A binder for this site on a bacterial DUF2132 domain-containing protein had to deal with greasy and polar chemistry in the same small area. Aromatic rings, a methionine and a proline lay among arginines, a lysine, a glutamate and an asparagine. Covering the nonpolar groups would release water favorably, but any charge or amide buried along with them would need a new partner.

The target had this sequence: MPAHPDEARDDNGYLIRELHGVKLAEILNYLVQHYGWQELDRLIRINCFANNPTIKSSLNFLRRMPWAREKVEQLYIDTRTDEVLRQQREGTKKAAGPEGAGGQQRVG

The starting design, a 79-residue helical minibinder, had this one: MDPEIRRMSDAELKRRMREVIVRLERYAEEAPQFKRMVALLREGVEPIEEYTTSELQNNLQFMIELRREIEEAIRRAAQ

Modelled complex:
Amino acid sequence: MPAHPDEARDDNGYLIRELHGVKLAEILNYLVQHYGWQELDRLIRINCFANNPTIKSSLNFLRRMPWAREKVEQLYIDTRTDEVLRQQREGTKKAAGPEGAGGQQRVG
Amino acid sequence: MDPEIRRMSDAELKRRMREVIVRLERYAEEAPQFKRMVALLREGVEPIEEYTTSELQNNLQFMIELRREIEEAIRRAAQ
């Protein structure tokens, strides 16, 4: 059980902060599903998320702009790390049955 | 986006991007925690002639915001 965000690991045992083989498209799809385009626009403040964004147009932008890609990757790391740490705390407090799949999360 | 950036021509955007990246590189020597991001920006400037207007605007806006962040960090370290 990780005691520190730097130790958070995915289901395959890899450190989340190292991204280990995760493709940019997978990262972007995850973030869009997790936050939605409007919240992504607020969190990163990149025009490609504000003006009729699509996965394709955003990937094209991020691939050309290393600084923007870095910001998106860091948000992914932070988001996955928080999710893993939250799930581990809830798992140690309460052994929920199959209905606990997907976990509960405070909605901001 | 800064309204001034929206009014700039592509030539002005490129000139400003080339000017600001040099300043960011100087600042990064005083604030090493920003060196990685500034290096990524320098890499992004290489294909500057191939950017659309929107891409130029996005780059310049981010560079100006980062410059302010670094200046603030340097000021705080001096206090």
């Amino acid at each position: 059980m990780p005691a520190h965000p730097d130790e958070a690991r995915d289901d395959n045992g890899y450190l989340i902060r190292e991204l280990h083989g995760v493709k940019l498209a997978e990262i972007l799809n995850y973030l869009v599903q997790h936050y939605g385009w409007q919240e992504l626009d607020r969190l990163i403040r990149i025009n490609c998320f504000a003006n009729n964004p699509t996965i394709k147009s955003s990937l094209n932008f991020l691939r050309r702009m290393p600084w923007a890609r870095e910001k998106v990757e860091q948000l992914y790391i932070d988001t996955r790390t928080d999710e893993v740490l939250r799930q581990q705390r809830e798992g140690t407090k309460k052994a929920a049955g199959p209905e606990g799949a997907g976990g509960q999360q405070r909605v901001g | 986006m800064d309204p001034e950036i929206r009014r700039m021509s592509d030539a002005e955007l490129k000139r400003r991007m080339r000017e600001v990246i040099v300043r960011l590189e100087r600042y990064a020597e005083e604030a090493p925690q920003f060196k990685r991001m500034v290096a990524l920006l320098r890499e992004g400037v290489e294909p500057i002639e191939e950017y659309t207007t929107s891409e130029l605007q996005n780059n310049l806006q981010f560079m100006i915001e980062l410059r302010r962040e670094i200046e603030e960090a340097i000021r705080r370290a001096a206090q």

No binding was measured; every structure and outcome described here was a computed prediction.

The binder's third helix, carrying Arg36, Met37, Leu40 and Leu41, lay over target Pro66, Trp67 and Glu70. A loop ran from there past target Arg64 and Met65 into the fourth helix, which reached target Asn47, Phe61, Trp67 and Lys71. In each round a script edited the best design so far, called the parent sequence, and the variant was compared with it.

The first round made the edit F62G in the fourth helix, where binder Phe62 had packed against target Trp67 and Lys71. I'd call it a loser for predicted binding. The variant had no reliable placement on the target. Glycine offers nothing to replace a ring lying against an indole and the hydrocarbon stem of a lysine, and it also tends to loosen helices, so both effects may have contributed.

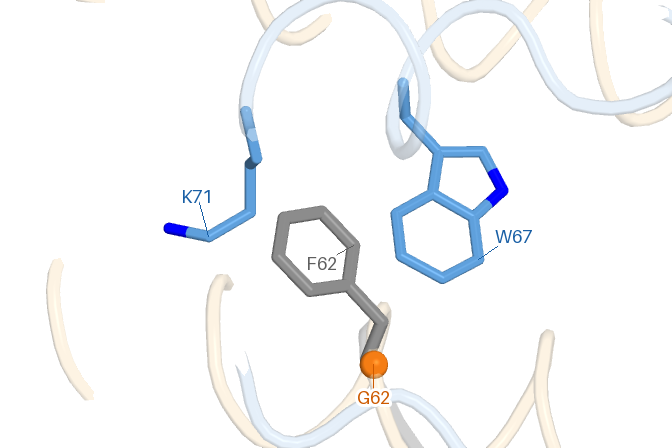
F62G is shown on the parent's pose beside target Trp67 and Lys71, with the old side chain gray, the new one orange and target residues blue. Each close-up shows one of several predicted models, with close polar atoms joined by dashes; the description keeps to bonds found in a majority of the models.

Round two tried Y51L at a binder loop position whose tyrosine had rested on target Met65. With Y51L in place, predicted binding fell, and the model could not settle on a bound arrangement. Leucine is hydrophobic but shorter and branched, which suggested that this spot needed the reach or flat face of a ring, a surface that methionine often favors.

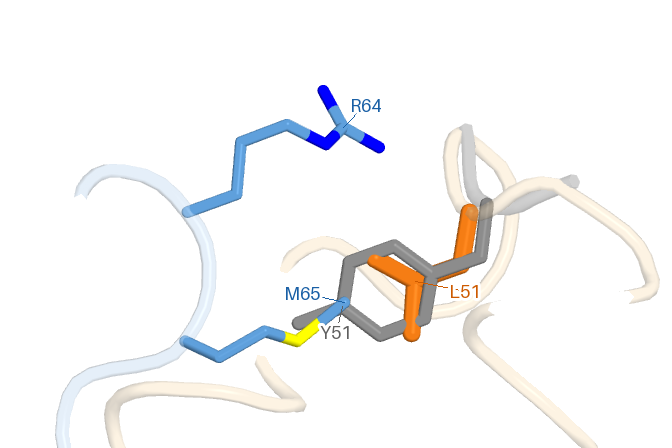
Y51L is laid onto the parent's pose near target Arg64 and Met65.

In round three the edit was E55N. Binder Glu55, in the fourth helix, had packed on target Phe61 and Met65 while forming a salt bridge with Arg64. Predicted affinity after E55N stood below that of the parent sequence, and no dependable complex emerged. Asparagine lacks the charge and is one methylene shorter, so it probably served neither the arginine nor the nonpolar neighbors as well.

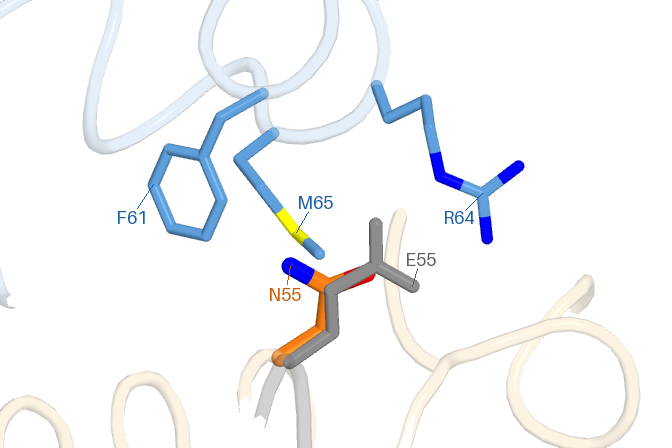
E55N is laid onto the parent's pose among target Phe61, Arg64 and Met65.

Round four combined G44Q with N58I. Binder Gly44, in the loop, had only grazed target Pro66, whereas binder Asn58, in the fourth helix, had hydrogen-bonded to target Asn47 and packed on it and Phe61. I'd count the pair as a loss for modelled binding. The docking became uncertain. An isoleucine side chain cannot hydrogen-bond to an amide, which offered one explanation, but the glutamine could also have disturbed the loop.

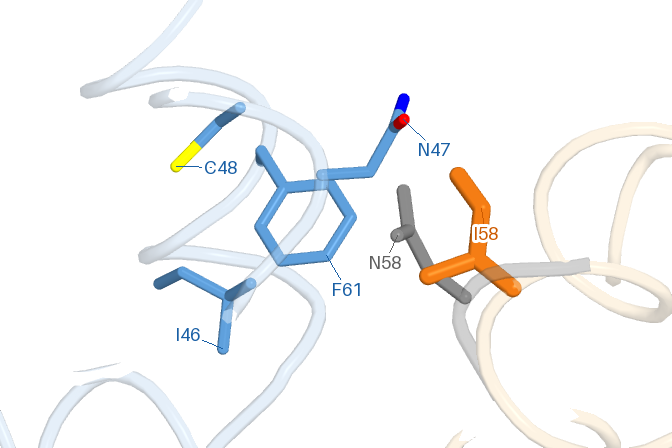
N58I is shown with target Ile46, Asn47, Cys48 and Phe61.

The fifth round introduced E43R, reversing the charge of a binder loop residue that had made only glancing contact with target Pro66. With the arginine in place, computed binding dropped, and the binder's position could no longer be trusted. So faint a contact did not explain this, although a new positive charge might have been unwelcome near an arginine-rich surface.

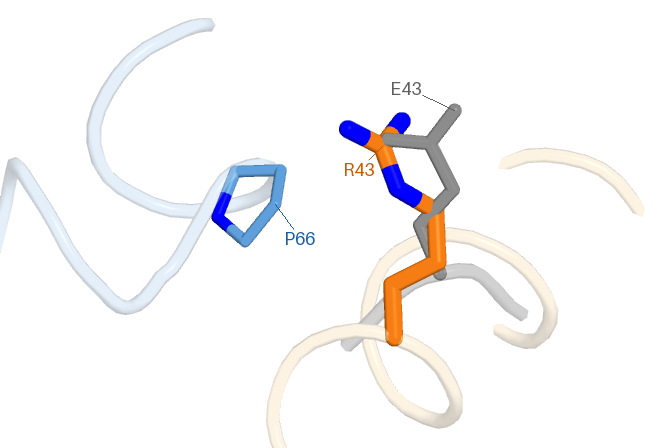
E43R is shown next to target Pro66.

Round six put a neutral amide at the same position on the fringe of target Pro66, with E43N. Expected affinity stood below the parent's, again without a credible complex. Repulsion from an added arginine therefore could not account for both results. The shared loss of glutamate might have mattered, through long-range attraction to the target or through the binder's own structure.

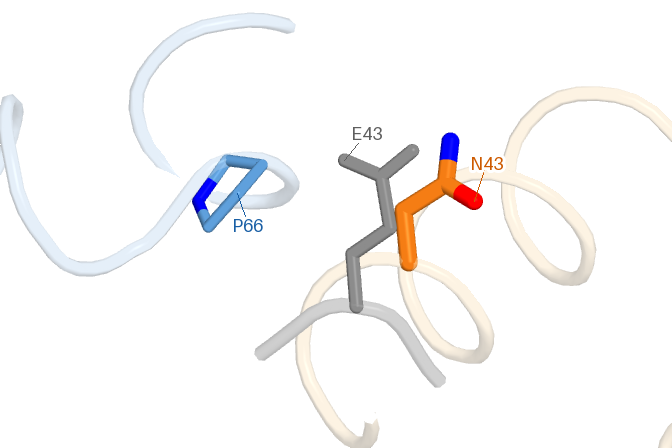
E43N is shown next to target Pro66.

Round seven made the edits R36P and L41N in the third helix. Binder Arg36 had formed a salt bridge with target Glu70, and binder Leu41 had packed on target Trp67. I'd judge this combination a loser for predicted binding. It left the bound geometry unresolved. Proline removes the charge and interrupts a helix's backbone hydrogen bonding, while asparagine is a poor substitute for leucine against an indole. Either could have been responsible.

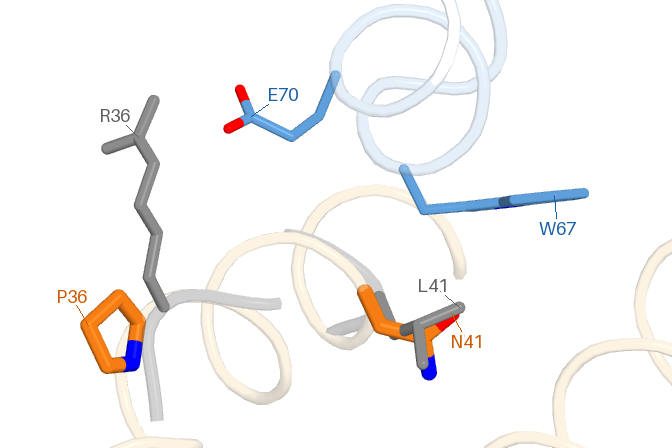
L41N and R36P are laid onto the parent's pose with target Trp67 and Glu70.

The eighth round paired L41N with N58P, changing the binder leucine that lay on target Trp67 and the asparagine that met target Asn47 and Phe61. With both edits present, modelled binding declined, and no convincing pose was found. Proline would be expected to strain the fourth helix and forfeit the side-chain hydrogen bond. Since L41N was never tested alone, its share of the loss remained unknown.

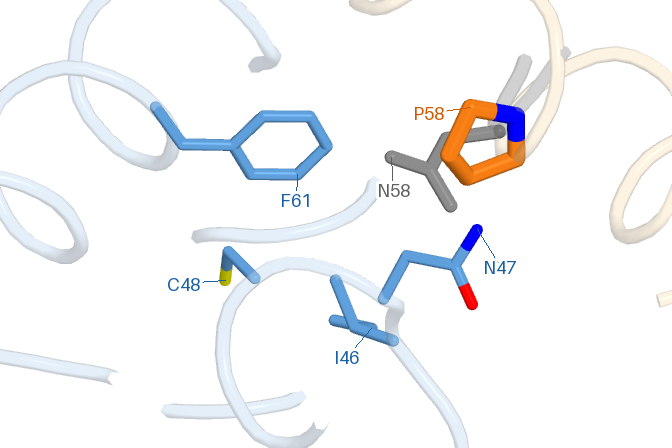
N58P is laid onto the parent's pose near target Ile46, Asn47, Cys48 and Phe61.

Round nine brought E43G and E50N into the binder loop. Glu43 had skimmed target Pro66, and Glu50 had made a backbone hydrogen bond with target Arg64. Computed affinity after these edits was lower than that of the parent sequence, which thus remained the starting design. The variant's placement was doubtful. A backbone bond need not depend on the side chain, so reduced negative charge or a floppier loop seemed likelier causes, though the edits could not be separated.

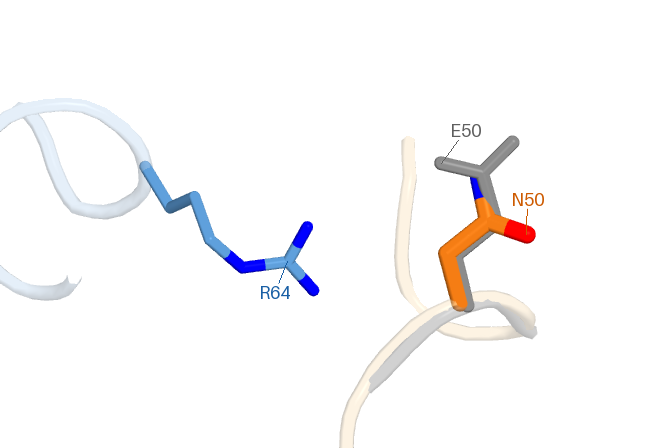
E50N is laid onto the parent's pose beside target Arg64.

Round ten joined A11E to N58D. Binder Ala11, in the second helix, had no lasting contact with the target; Asn58 was the hydrogen-bonding partner of target Asn47 and also touched Phe61. I'd call this pair a winner for predicted binding by a large margin, and it became the parent sequence. Asp58 kept the earlier contacts, added packing on target Ile46 and accepted a hydrogen bond from the backbone of Asn47. Binder Ser54 also gained a hydrogen bond to Asn47, while Glu11 stayed clear of the target.

Aspartate has nearly the shape of asparagine, but both of its terminal atoms are acceptors, which suits a target loop presenting backbone and side-chain NH groups. That made N58D the more plausible source of the gain, although no variant isolated it from A11E.

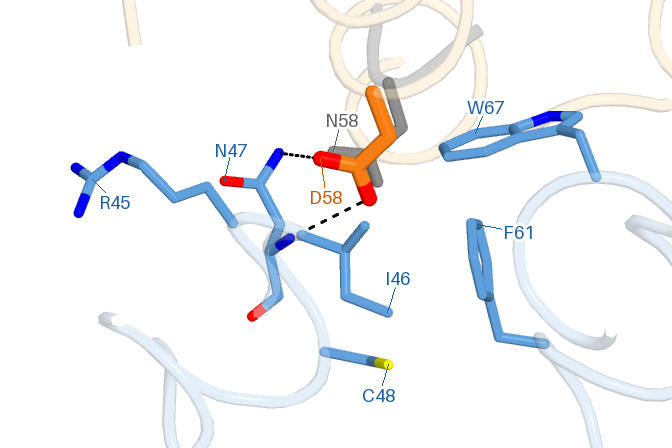
N58D is shown with target Arg45, Ile46, Asn47, Cys48, Phe61 and Trp67.

In round eleven, Q57H changed a glutamine in the binder's fourth helix that had just brushed target Asn47. With Q57H in place, predicted binding rose, and the edit was carried forward. His57 touched Asn47 just as lightly, so the contacts did not explain the improvement.

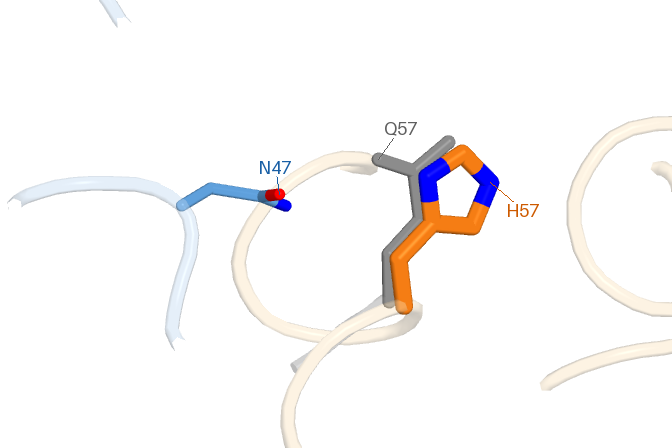
Q57H is shown near target Asn47.

Round twelve tested G44P in the binder loop, where the glycine by then had no consistent contact with the target. Modelled affinity after G44P stood above that of the parent sequence, and the proline was kept. Pro44 itself only grazed target Arg64 and Pro66, but its neighbors became engaged. Binder Val45 packed on Arg64 and formed a backbone-to-backbone hydrogen bond with it, and binder Glu46 made a salt bridge to the same arginine. Replacing the most flexible residue with the most constrained one probably held the loop in a shape that fitted Arg64.

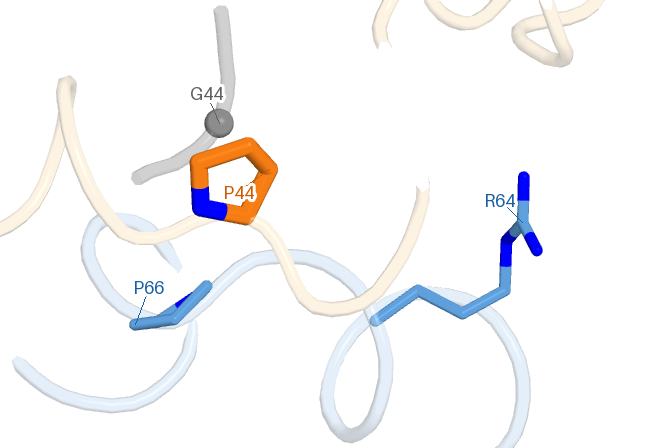
G44P is shown with target Arg64 and Pro66.

Round thirteen made the edit P47E further along that loop, at a binder proline with no regular target contact. I'd call it a loser for computed binding, and it was not retained. Glu47 did not engage the target either, yet the contacts of binder Val45 and Glu46 with target Arg64 disappeared. Instead, binder Pro44 packed on target Met65 and Pro66, and binder Tyr51 on Arg64. Pro47 had apparently helped to shape the loop, and extra negative charge did not make up for its removal.

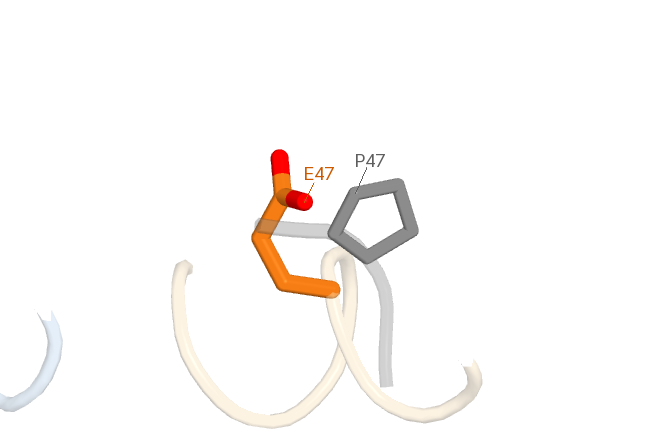
P47E is shown with no target residue close enough to be drawn.

The fourteenth round tried D58H. Binder Asp58 had packed on target Ile46, Asn47 and Phe61 and had hydrogen-bonded to both the backbone and side chain of Asn47. With histidine there, predicted binding fell sharply, and the complex lost any well-defined arrangement. A bulkier, largely neutral ring presumably could not reproduce that close polar fit. This showed the position's sensitivity and agreed with the earlier isoleucine and proline variants, which also lacked a small polar side chain there.

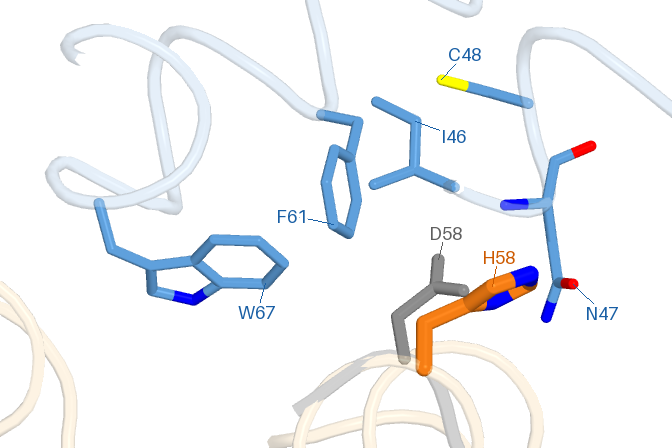
D58H is laid onto the parent's pose among target Ile46, Asn47, Cys48, Phe61 and Trp67.

Round fifteen reversed a charge in the second helix with R23E; binder Arg23 had made no sustained contact with the target. Expected affinity stood about level with that of the parent sequence, which was left unchanged. Glu23 was likewise uninvolved, suggesting that a more negative binder was not in itself an advantage.

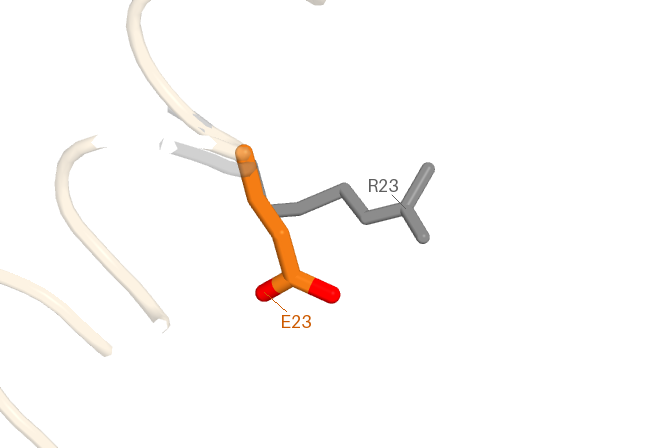
R23E is shown with no target residue within drawing range.

Round sixteen returned to F62G, now alongside the accumulated edits, with binder Phe62 still lying against target Trp67 and Lys71. I'd call it a heavy loser for modelled binding. Once more the binder could not be placed with confidence. The added contacts at target Asn47 and Arg64 evidently could not stand in for the ring.

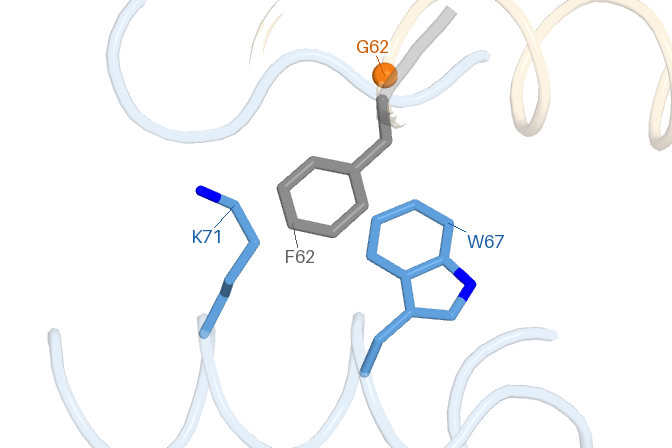
F62G is laid onto the parent's pose beside target Trp67 and Lys71.

Round seventeen coupled F62G with Y27L, removing the same ring from target Trp67 and Lys71 and replacing a second-helix tyrosine that had no persistent target contact. With both in place, computed binding fell steeply. This time a pose was obtained, in which Leu27 stayed off the target and Gly62 scarcely reached Trp67. Binder Tyr51 and Glu55 gained packing on target Arg64, and binder Asn59 on Met65. However, the backbone bond from binder Val45 and the salt bridge from Glu46 to Arg64 were lost, as was the backbone hydrogen bond between binder Ser54 and target Asn47. The previous round implied that F62G alone could account for a loss this large.

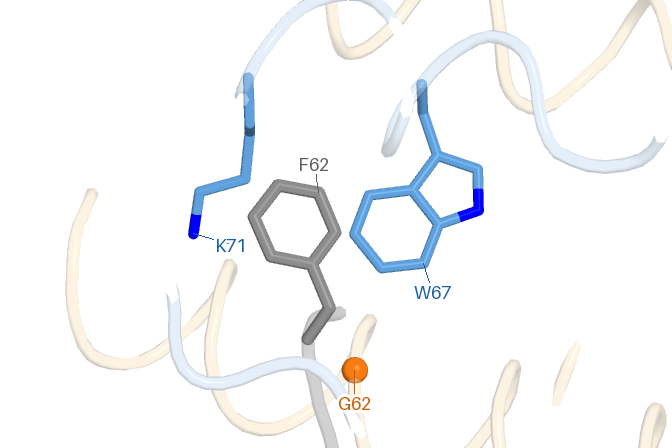
F62G is shown with target Trp67 and Lys71.

Round eighteen made the edit V20T in the second helix, where binder Val20 had not been in steady contact with the target. Predicted affinity after V20T stood roughly level with the parent's, and the edit was not adopted. Thr20 also lay away from the interface, and its similar branched shape probably made the exchange easy to accommodate.

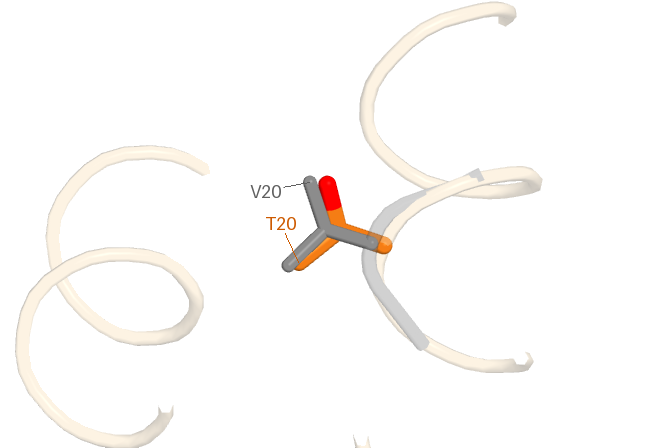
V20T is shown with no target residue near enough to appear.

The best design was therefore the one from round twelve, carrying A11E, G44P, Q57H and N58D. It was predicted to bind far better than the starting design, with a confidently modelled interface.

Its sequence was: MDPEIRRMSDEELKRRMREVIVRLERYAEEAPQFKRMVALLREPVEPIEEYTTSELHDNLQFMIELRREIEEAIRRAAQ

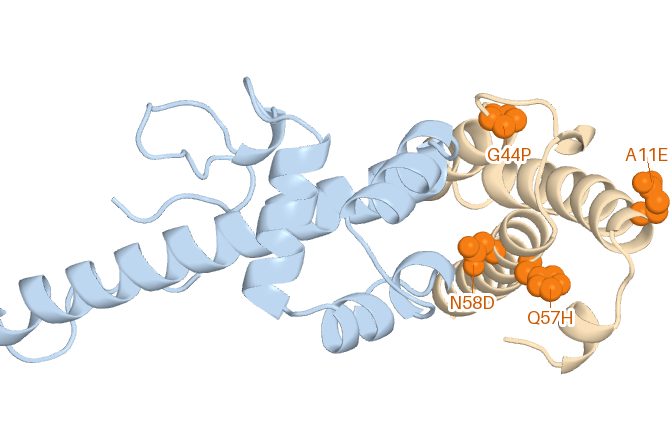
The whole final complex is shown with the target pale blue, the binder pale orange and the side chains that differ from the start as orange spheres.

Taken together, the predictions favored a binder that covered the target's nonpolar patch and met the polar groups at its edges precisely. Target Trp67 was covered by binder Met37, Leu40, Leu41 and Phe62 and hydrogen-bonded to Asn59, while binder Arg36 paired with target Glu70. Of these, only Phe62 was tested alone, and its ring was strongly preferred to glycine. Target Met65 was better served by an aromatic residue at binder position 51 than by leucine. Target Asn47 favored a small hydrogen-bond acceptor at binder position 58, with aspartate in the best design and Ser54 alongside. Target Arg64 was met by binder Glu55, Glu46 and the backbone of Val45, the last two apparently positioned by prolines at 44 and 47. Glutamate at 43 and histidine at 57 were also preferred, for reasons the contacts left open.

The predictions argued against shrinking the aromatic side chains at binder positions 51 and 62, giving up the glutamates at 43 and 55, placing a bulky or nonpolar residue at 58, and loosening the loop. Variants with proline in the contacting helices also fared poorly, though always in the company of another edit.